Editing an antibody Fv against a DUF2442 domain-containing protein

Target, the DUF2442 domain-containing protein: MEPLVDITTVDVVGEYRLRLVFEDGTVGEVDFTGRDWRGVFEPLRDPAYFARVDVDPEGGTISWPNGADMAPEPLHEEARRNAVQPAPSTG

Starting Fv (H: marks heavy-chain and L: light-chain residues, numbered sequentially along each chain; target residues have no prefix): VH: EVQLVESGPSLVKPSQTLSLTCSVTGDSIRLNHWNWIRKFPGNKLEFMGYIARRGKTYYKPSLKSRISITRDTSKNQYFLQLNSVTAEDTATYYCARKLGYDPNTNEASSYWGQGTSVTVSS VL: DIQMTQTTSSLSASLGDGITISCRASQDTEGKVNWYQQKPDGTVKLLIYYADNLKSGVPSRFSGSGSGTDYSLTISNLEQEDIATYFCQQEDKSSATFGGGTKLEIK

In silico complex, binder last:
Amino acid sequence: MEPLVDITTVDVVGEYRLRLVFEDGTVGEVDFTGRDWRGVFEPLRDPAYFARVDVDPEGGTISWPNGADMAPEPLHEEARRNAVQPAPSTG
Amino acid sequence: EVQLVESGPSLVKPSQTLSLTCSVTGDSIRLNHWNWIRKFPGNKLEFMGYIARRGKTYYKPSLKSRISITRDTSKNQYFLQLNSVTAEDTATYYCARKLGYDPNTNEASSYWGQGTSVTVSS
Amino acid sequence: DIQMTQTTSSLSASLGDGITISCRASQDTEGKVNWYQQKPDGTVKLLIYYADNLKSGVPSRFSGSGSGTDYSLTISNLEQEDIATYFCQQEDKSSATFGGGTKLEIK
Repeated sequence: MEPLVDITTVDVVGEYRLRLVFEDGTVGEVDFTGRDWRGVFEPLRDPAYFARVDVDPEGGTISWPNGADMAPEPLHEEARRNAVQPAPSTG
Repeated sequence: EVQLVESGPSLVKPSQTLSLTCSVTGDSIRLNHWNWIRKFPGNKLEFMGYIARRGKTYYKPSLKSRISITRDTSKNQYFLQLNSVTAEDTATYYCARKLGYDPNTNEASSYWGQGTSVTVSS
Repeated sequence: DIQMTQTTSSLSASLGDGITISCRASQDTEGKVNWYQQKPDGTVKLLIYYADNLKSGVPSRFSGSGSGTDYSLTISNLEQEDIATYFCQQEDKSSATFGGGTKLEIK
């Protein structure tokens, strides 16, 4: 069974950098610098448009005003690699 | 690989409810959004609606009073109910995974079942 | 609802030719137009997503273009396996609409 990794909060923390909070408690950053934005994502070539990101609570992910969104699972993987881990139980 | 298979009756009487099941393997239905689409005689496609990963449904306005899409995540299945059918509901019905974009692969995917033919006739 | 119009309902072409299928939306789709191939046996395959992105595994002789209300699918160097009906589709969170389809025959 695949766990749900829905995004509940997004904050813009730099040009093309986001801090994401997931339902499973993961908090981490994702970096889109240098991304090749095509099709519905072309408006994101403008950093001001990129910054208009918000959470779509029904999709459990981030979206932009034109309705473009992304699968949350790859974002969770990147955020976890760049996470402040939840305080570990002392082993 | 993701596979979708439609199942249900091939013949339904007018005024009754059409009920179809989509069985999904190779993916978890709770992680994606799921469409119902039909193809009429004459080869026209009509989007009917979808159920989102968090359970909200979206329906074509002309069908909204008659349609219900539900799911059972423990069986990895989702369902179509279409009430008060008439001969105009005769079609091949498809289930399909709604297009999803993965930013890490820079790729989107959509997968369709083979379709199931339904005739509405007395 | 957005209406999607494919004015050409059928096309006949020779092996090796190039063709273009047009699709017009009743209002700006912001690039949310996909192209699907339906083979005679009924199987459906995504070819192009978000106007111009080629799905992996689809031959490079397929391409998509367009913006706003006008979109096109181009198939170059036609092969026998390209016999199919081609549909454009607008799709967003709250709606989806298919074009009427263009049936391609190889003569």

All structures and binding effects described here are predicted by computation, and none has been measured.

1. What does H:R53I, in CDR-H2, do to the starting design? Predicted binding is reduced. H:Arg53 forms salt bridges with Asp6 and Glu73 and rests against Gly59 and Pro72. With isoleucine, the complex cannot be modelled reliably, so the new contacts are unknown. A short, uncharged side chain cannot pair with two carboxylates, which probably explains the loss. The arginine stays.

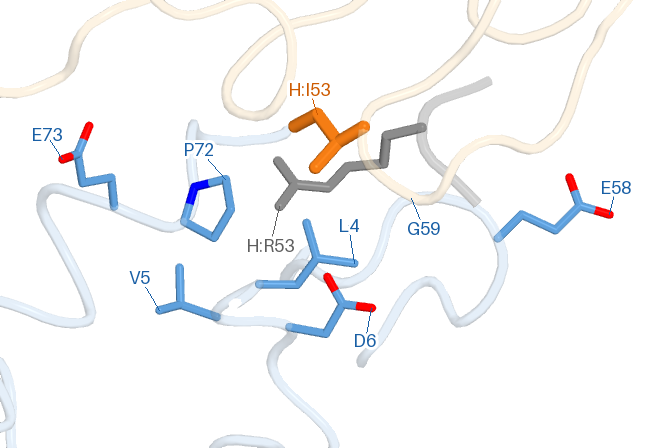
H:R53I near Asp6, Gly59, Pro72 and Glu73, with the old side chain in gray, the new one in orange and target residues in blue. In every panel, a dashed line is a polar contact in that particular model; the description keeps to bonds found in a majority of the models.

2. How does H:P103R fare in CDR-H3? The edit is predicted to be neutral. H:Pro103 lies against Met70, Pro74 and Leu75, and its backbone hydrogen-bonds to Arg35. Arginine only grazes Ala71, Glu73 and Pro74. Elsewhere, H:Tyr58 meets Glu58 and L:Asp52 is no longer close to the similarly charged Glu42, which may offset the lost packing. The starting design is retained.

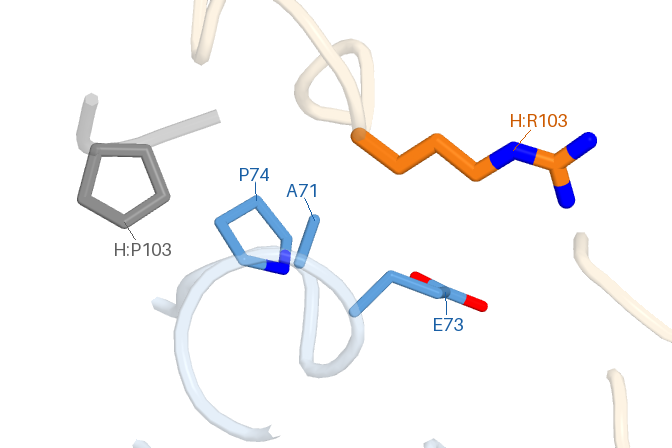
H:P103R beside Ala71, Glu73 and Pro74, with the old binder laid onto the new pose.

3. What follows from H:R30Y + H:G55N, in CDR-H1 and CDR-H2? The variant scores below the starting design and is dropped. H:Arg30 touches Met1 and hydrogen-bonds to the backbone of Glu2, while H:Gly55 has no consistent partner. The variant yields no dependable pose. Tyrosine may fit the target's N-terminus poorly, or asparagine may strain a loop that suits glycine, but the two effects cannot be separated.

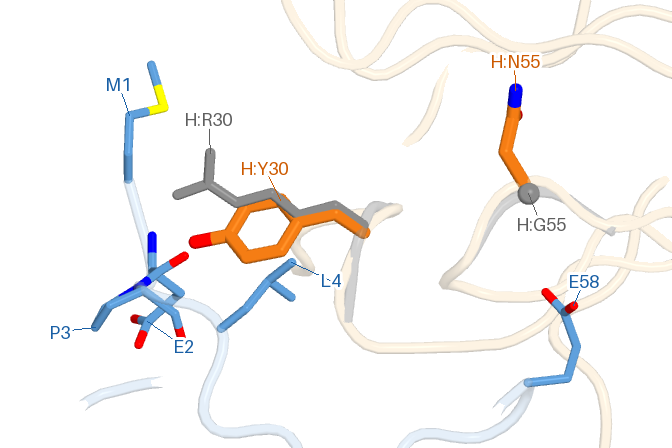
H:R30Y + H:G55N near Met1, Glu2, Leu4 and Glu58, with the variant laid onto the earlier design's pose.

4. What happens with H:Y101S in CDR-H3? Predicted binding is essentially unchanged. H:Tyr101 packs against Phe41 and makes a backbone-to-backbone hydrogen bond with Ala71. In a shifted pose, serine still touches Phe41, and its backbone bonds to Asp69 instead. H:Tyr50 gains a hydrogen bond to Glu58, while contacts with Met1, Glu58 and Asn66 made by other residues disappear. The ring seems dispensable at this stage, but removing it brings no advantage, so tyrosine remains.

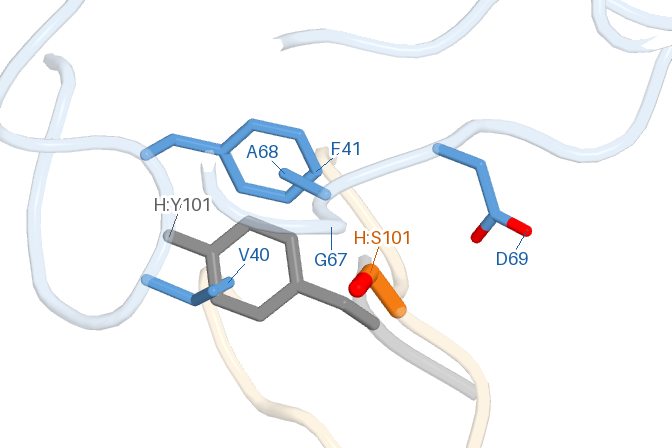
H:Y101S near Val40, Phe41 and Asp69, with the old binder laid onto the new pose.

5. What is the effect of L:S94K in CDR-L3? The variant is expected to be a much stronger binder and becomes the best design so far. Neither serine nor lysine makes a lasting contact with the target. Elsewhere, H:Lys56 gains a salt bridge and H:Tyr58 a hydrogen bond with Glu58, and H:Ser28 bonds to Glu2, while H:Arg53 loses Gly59 and H:Arg54 loses the Pro57 backbone. Extra positive charge may suit this acidic target, but the local contacts do not explain so large a gain.

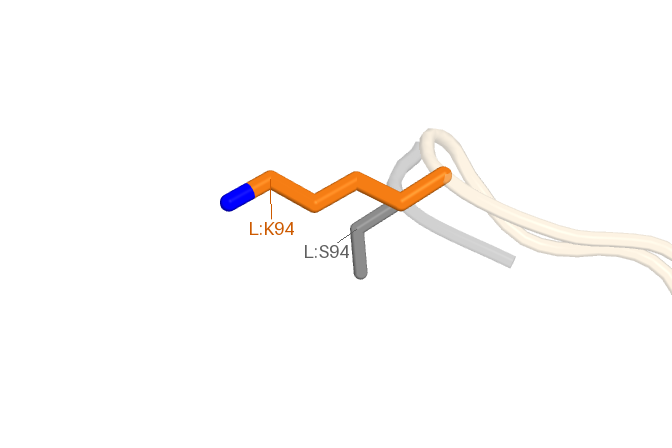
L:S94K, with no target residue close enough to be drawn.

6. With L:Lys94 in place, what does H:R30G do? This CDR-H1 edit is predicted to be deleterious. The long arginine side chain now lies along Met1 and Leu4, whereas glycine scarcely reaches Glu2. Losing that cover over the target's N-terminal loop is the likely cost, and the edit is discarded.

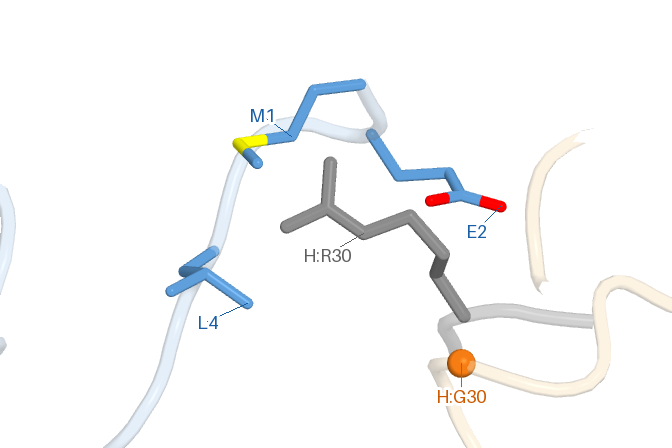
H:R30G beside Met1, Glu2 and Leu4.

7. How does H:D102L, in CDR-H3, compare? It scores far below the best design so far. H:Asp102 sits against Pro74, in a target helix, and the leucine variant cannot be placed with confidence. Leucine might seem a natural partner for a proline ring, so this contact does not account for the result. Aspartate may help shape the loop, and it is kept.

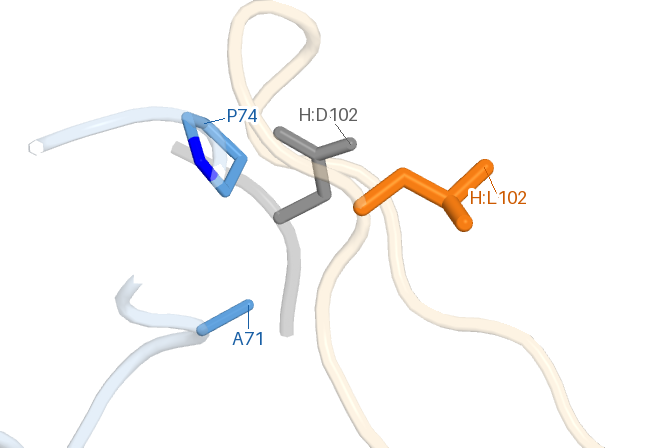
H:D102L near Ala71 and Pro74, with the variant laid onto the earlier design's pose.

8. What comes of H:Y58N + L:Y50F, in CDR-H2 and CDR-L2? Together they leave predicted binding about the same, and neither is adopted. H:Asn58 loses the tyrosine's hydrogen bond to Glu58, but H:Tyr50 supplies one and H:Ala52 moves against that glutamate. L:Phe50 keeps the tyrosine's contact with Val40 but not with Phe41. H:Tyr101 also gains Val40 while letting go of Met70 and Ala71, and the bond from H:Ser28 to Glu2 is lost. The exchanges appear to balance, suggesting that the L:Tyr50 hydroxyl is not essential.

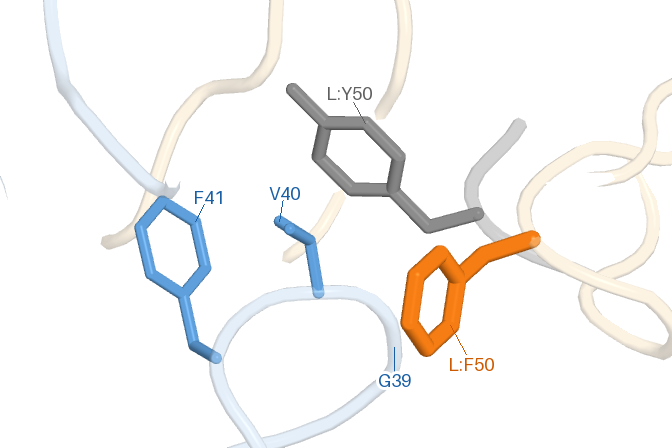
L:Y50F beside Gly39, Val40 and Phe41.

9. What does the charge reversal L:K93D do in CDR-L3? The variant is expected to be a weaker binder than the best design so far. L:Lys93 forms salt bridges with Asp56 and Asp69, while aspartate finds no stable partner. H:Ser28 also loses its bond to Glu2. A carboxylate is probably repelled by the same acidic pair that attracts lysine, so lysine stays.

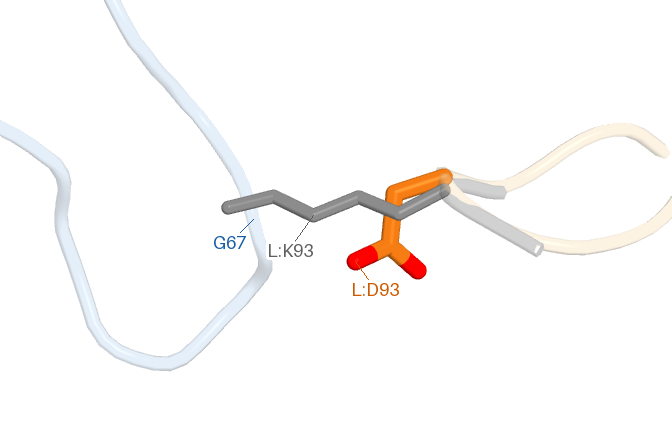
L:K93D near Gly67, with the old binder laid onto the new pose.

10. How does H:H33Y + H:P103Y fare, in CDR-H1 and CDR-H3? Predicted binding is improved, and both edits are carried forward. H:His33 only skims Gly59, and tyrosine does little more, brushing Glu58 as well. H:Tyr103 gives up the proline's contact with Pro74, retains Met70, Leu75 and the backbone bond to Arg35, and adds packing against Val30, Phe32, Arg35 and Glu78. It also hydrogen-bonds to the Asp31 backbone. Nearby, H:Asn104 bonds to Glu77 and H:Asn106 to Arg35, though H:Ser28 and H:Tyr58 lose their hydrogen bonds. An aromatic ring with a polar tip plausibly suits this largely nonpolar site, but the gain belongs to the pair, since neither edit is tested alone.

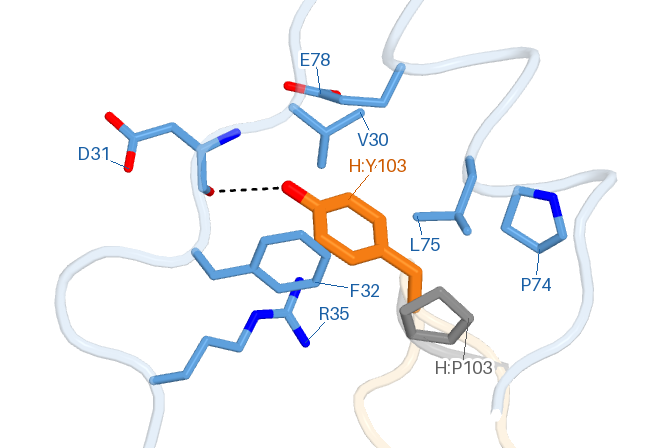
H:P103Y among Val30, Asp31, Phe32, Arg35, Leu75 and Glu78.

11. What does H:G100L do in CDR-H3? The edit is predicted to be beneficial, and this variant becomes the best design so far. Glycine has no regular contact with the target, whereas leucine packs against Met70 and Ala71. H:Tyr103 gives up Met70, while H:Tyr50 bonds to Glu58 and H:Arg53 regains Gly59. The leucine probably helps by covering nonpolar surface that glycine cannot reach.

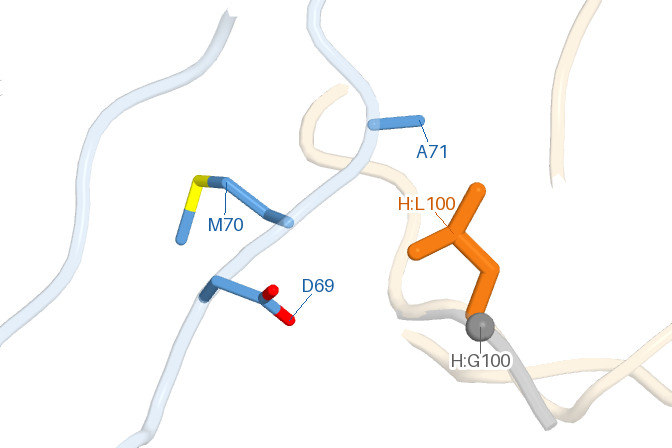
H:G100L beside Asp69, Met70 and Ala71.

12. What is the result of H:R30K + H:N106Y, in CDR-H1 and CDR-H3? The pair scores below the best design so far and is set aside. H:Arg30 contacts Met1, Leu4 and the Glu2 backbone, but lysine only brushes Leu4. H:Tyr106 preserves the asparagine's hydrogen bond to Arg35 and adds packing against Asp36, Trp37, Arg38 and Phe41. The pose shifts, however, and despite some gains it loses the contacts of H:Leu31 with Glu73, H:Leu100 with Ala71 and H:Tyr101 with Arg35. Either edit could be responsible, although rounds 3 and 6 also fit a preference for arginine at H:30.

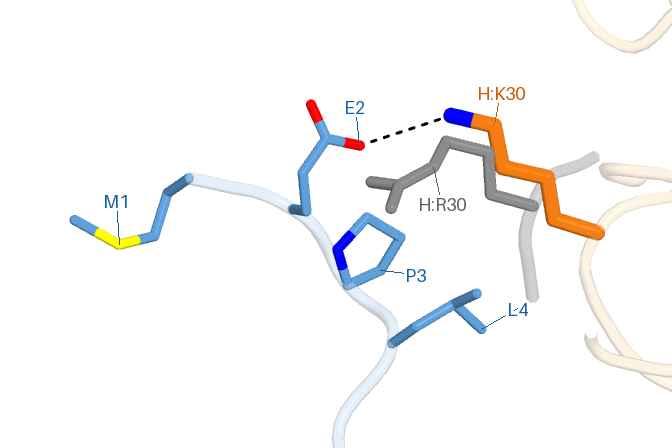
H:R30K beside Met1, Glu2, Pro3 and Leu4.

13. What happens with L:Y50N in CDR-L2? Predicted binding is sharply reduced, so tyrosine is retained. Its ring lies across Gly39, Val40 and Phe41, while asparagine reaches only Val40. Phenylalanine also lacked the Phe41 contact in round 8, yet that pair of edits was neutral. The likelier explanation is therefore that this nonpolar patch favors a broad aromatic face over a small polar amide.

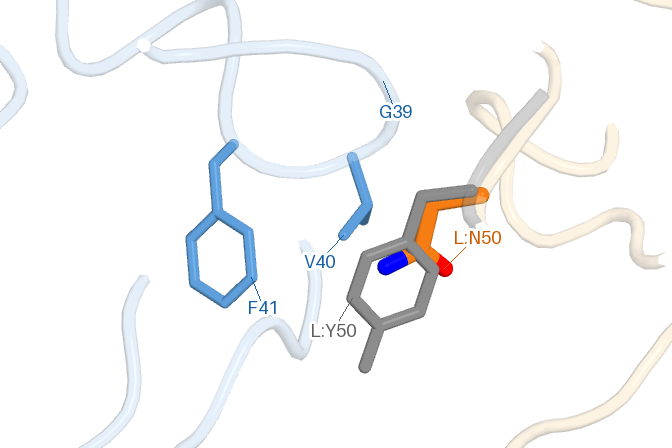
L:Y50N beside Gly39, Val40 and Phe41.

14. How does H:R53S fare in CDR-H2? The variant is expected to be a far weaker binder than the best design so far and is not kept. Serine touches Gly59 and hydrogen-bonds to its backbone, but the arginine's salt bridges to Asp6 and Glu73 are gone. H:Asp27 now lies near Glu73, a clash of like charges, and H:Arg30 and H:Arg54 lose N-terminal contacts. New contacts from H:Leu31 to Val5 and H:Asn32 to Glu73 apparently cannot compensate. Together with round 1, this suggests that the site needs a long, positive side chain.

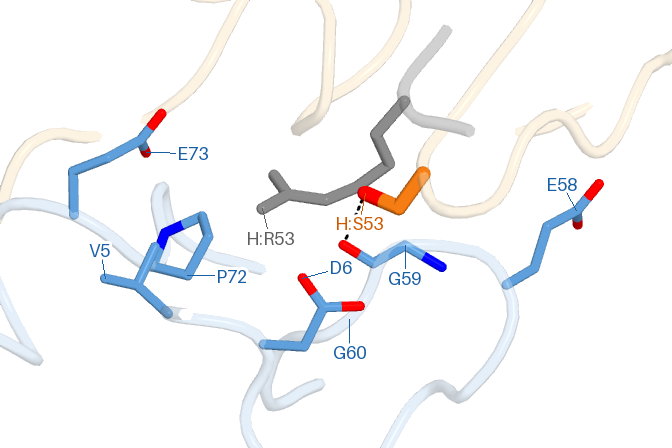
H:R53S near Asp6, Gly59 and Glu73.

15. What follows from H:Y103R + L:Y50R, in CDR-H3 and CDR-L2? The pair is predicted to be strongly deleterious and is discarded. In a shifted pose, H:Arg103 touches Phe32, Phe41 and Met70, but loses the tyrosine's hydrogen bonds and its packing with Val30, Leu75 and Glu78. It also places its charge beside Arg35. L:Arg50 keeps Val40 and bonds to the Asn66 backbone, but leaves Gly39 and Phe41. Both sites probably prefer rings, though the cost cannot be divided between them. Arginine at H:103 was neutral in round 2, but there it replaced proline, which had fewer interactions to lose.

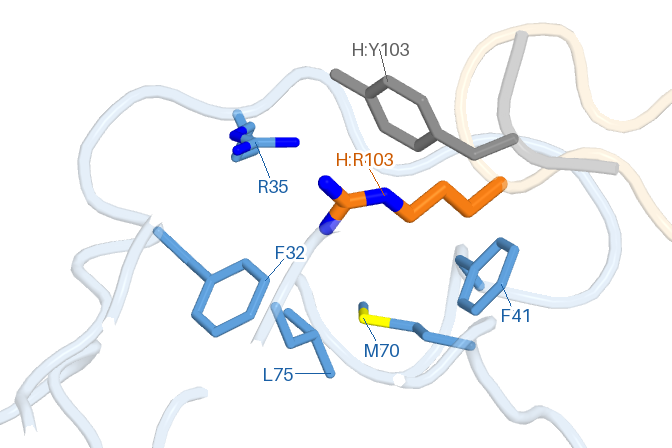
H:Y103R near Phe32, Arg35, Phe41, Met70 and Leu75, with the old binder laid onto the new pose.

The best design overall comes from round 11 and carries H:H33Y + H:G100L + H:P103Y + L:S94K. It scores far above the starting design, and its interface is predicted with confidence.

Final sequence: VH: EVQLVESGPSLVKPSQTLSLTCSVTGDSIRLNYWNWIRKFPGNKLEFMGYIARRGKTYYKPSLKSRISITRDTSKNQYFLQLNSVTAEDTATYYCARKLLYDYNTNEASSYWGQGTSVTVSS VL: DIQMTQTTSSLSASLGDGITISCRASQDTEGKVNWYQQKPDGTVKLLIYYADNLKSGVPSRFSGSGSGTDYSLTISNLEQEDIATYFCQQEDKKSATFGGGTKLEIK

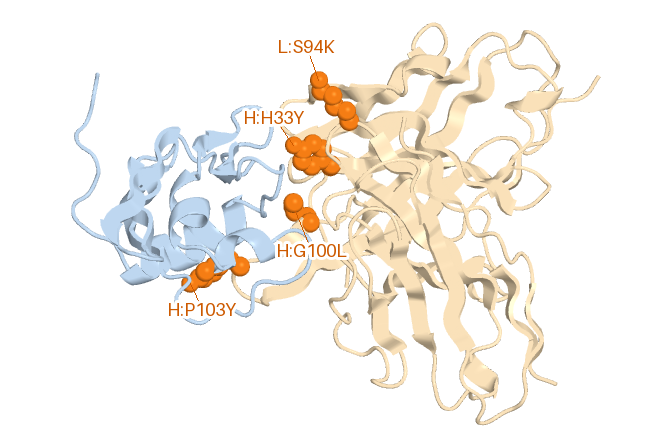
The whole final complex, with the target in pale blue, the binder in pale orange and side chains that differ from the start as orange spheres.

For this target, the predictions favor positive charge facing the acidic residues. H:Arg53 pairs with Asp6 and Glu73, and L:Lys93 with Asp56 and Asp69. H:Arg54 bridges Asp6 and Glu23, although it is never varied. H:Arg30 covers the N-terminus, and L:Lys94 is favored without a direct contact.

The nonpolar patches appear to want rings and hydrocarbon side chains: tyrosine at H:103 among Val30, Phe32 and Leu75 (adopted together with H:Tyr33), leucine at H:100 against Met70 and Ala71, and an aromatic residue at L:50 over Val40. H:101 and H:58 seem more tolerant.

The predictions argue against isoleucine or serine at H:53, glycine at H:30, an acid at L:93, leucine in place of H:Asp102, asparagine at L:50, and exchanging the tyrosines at H:103 and L:50 together for arginines.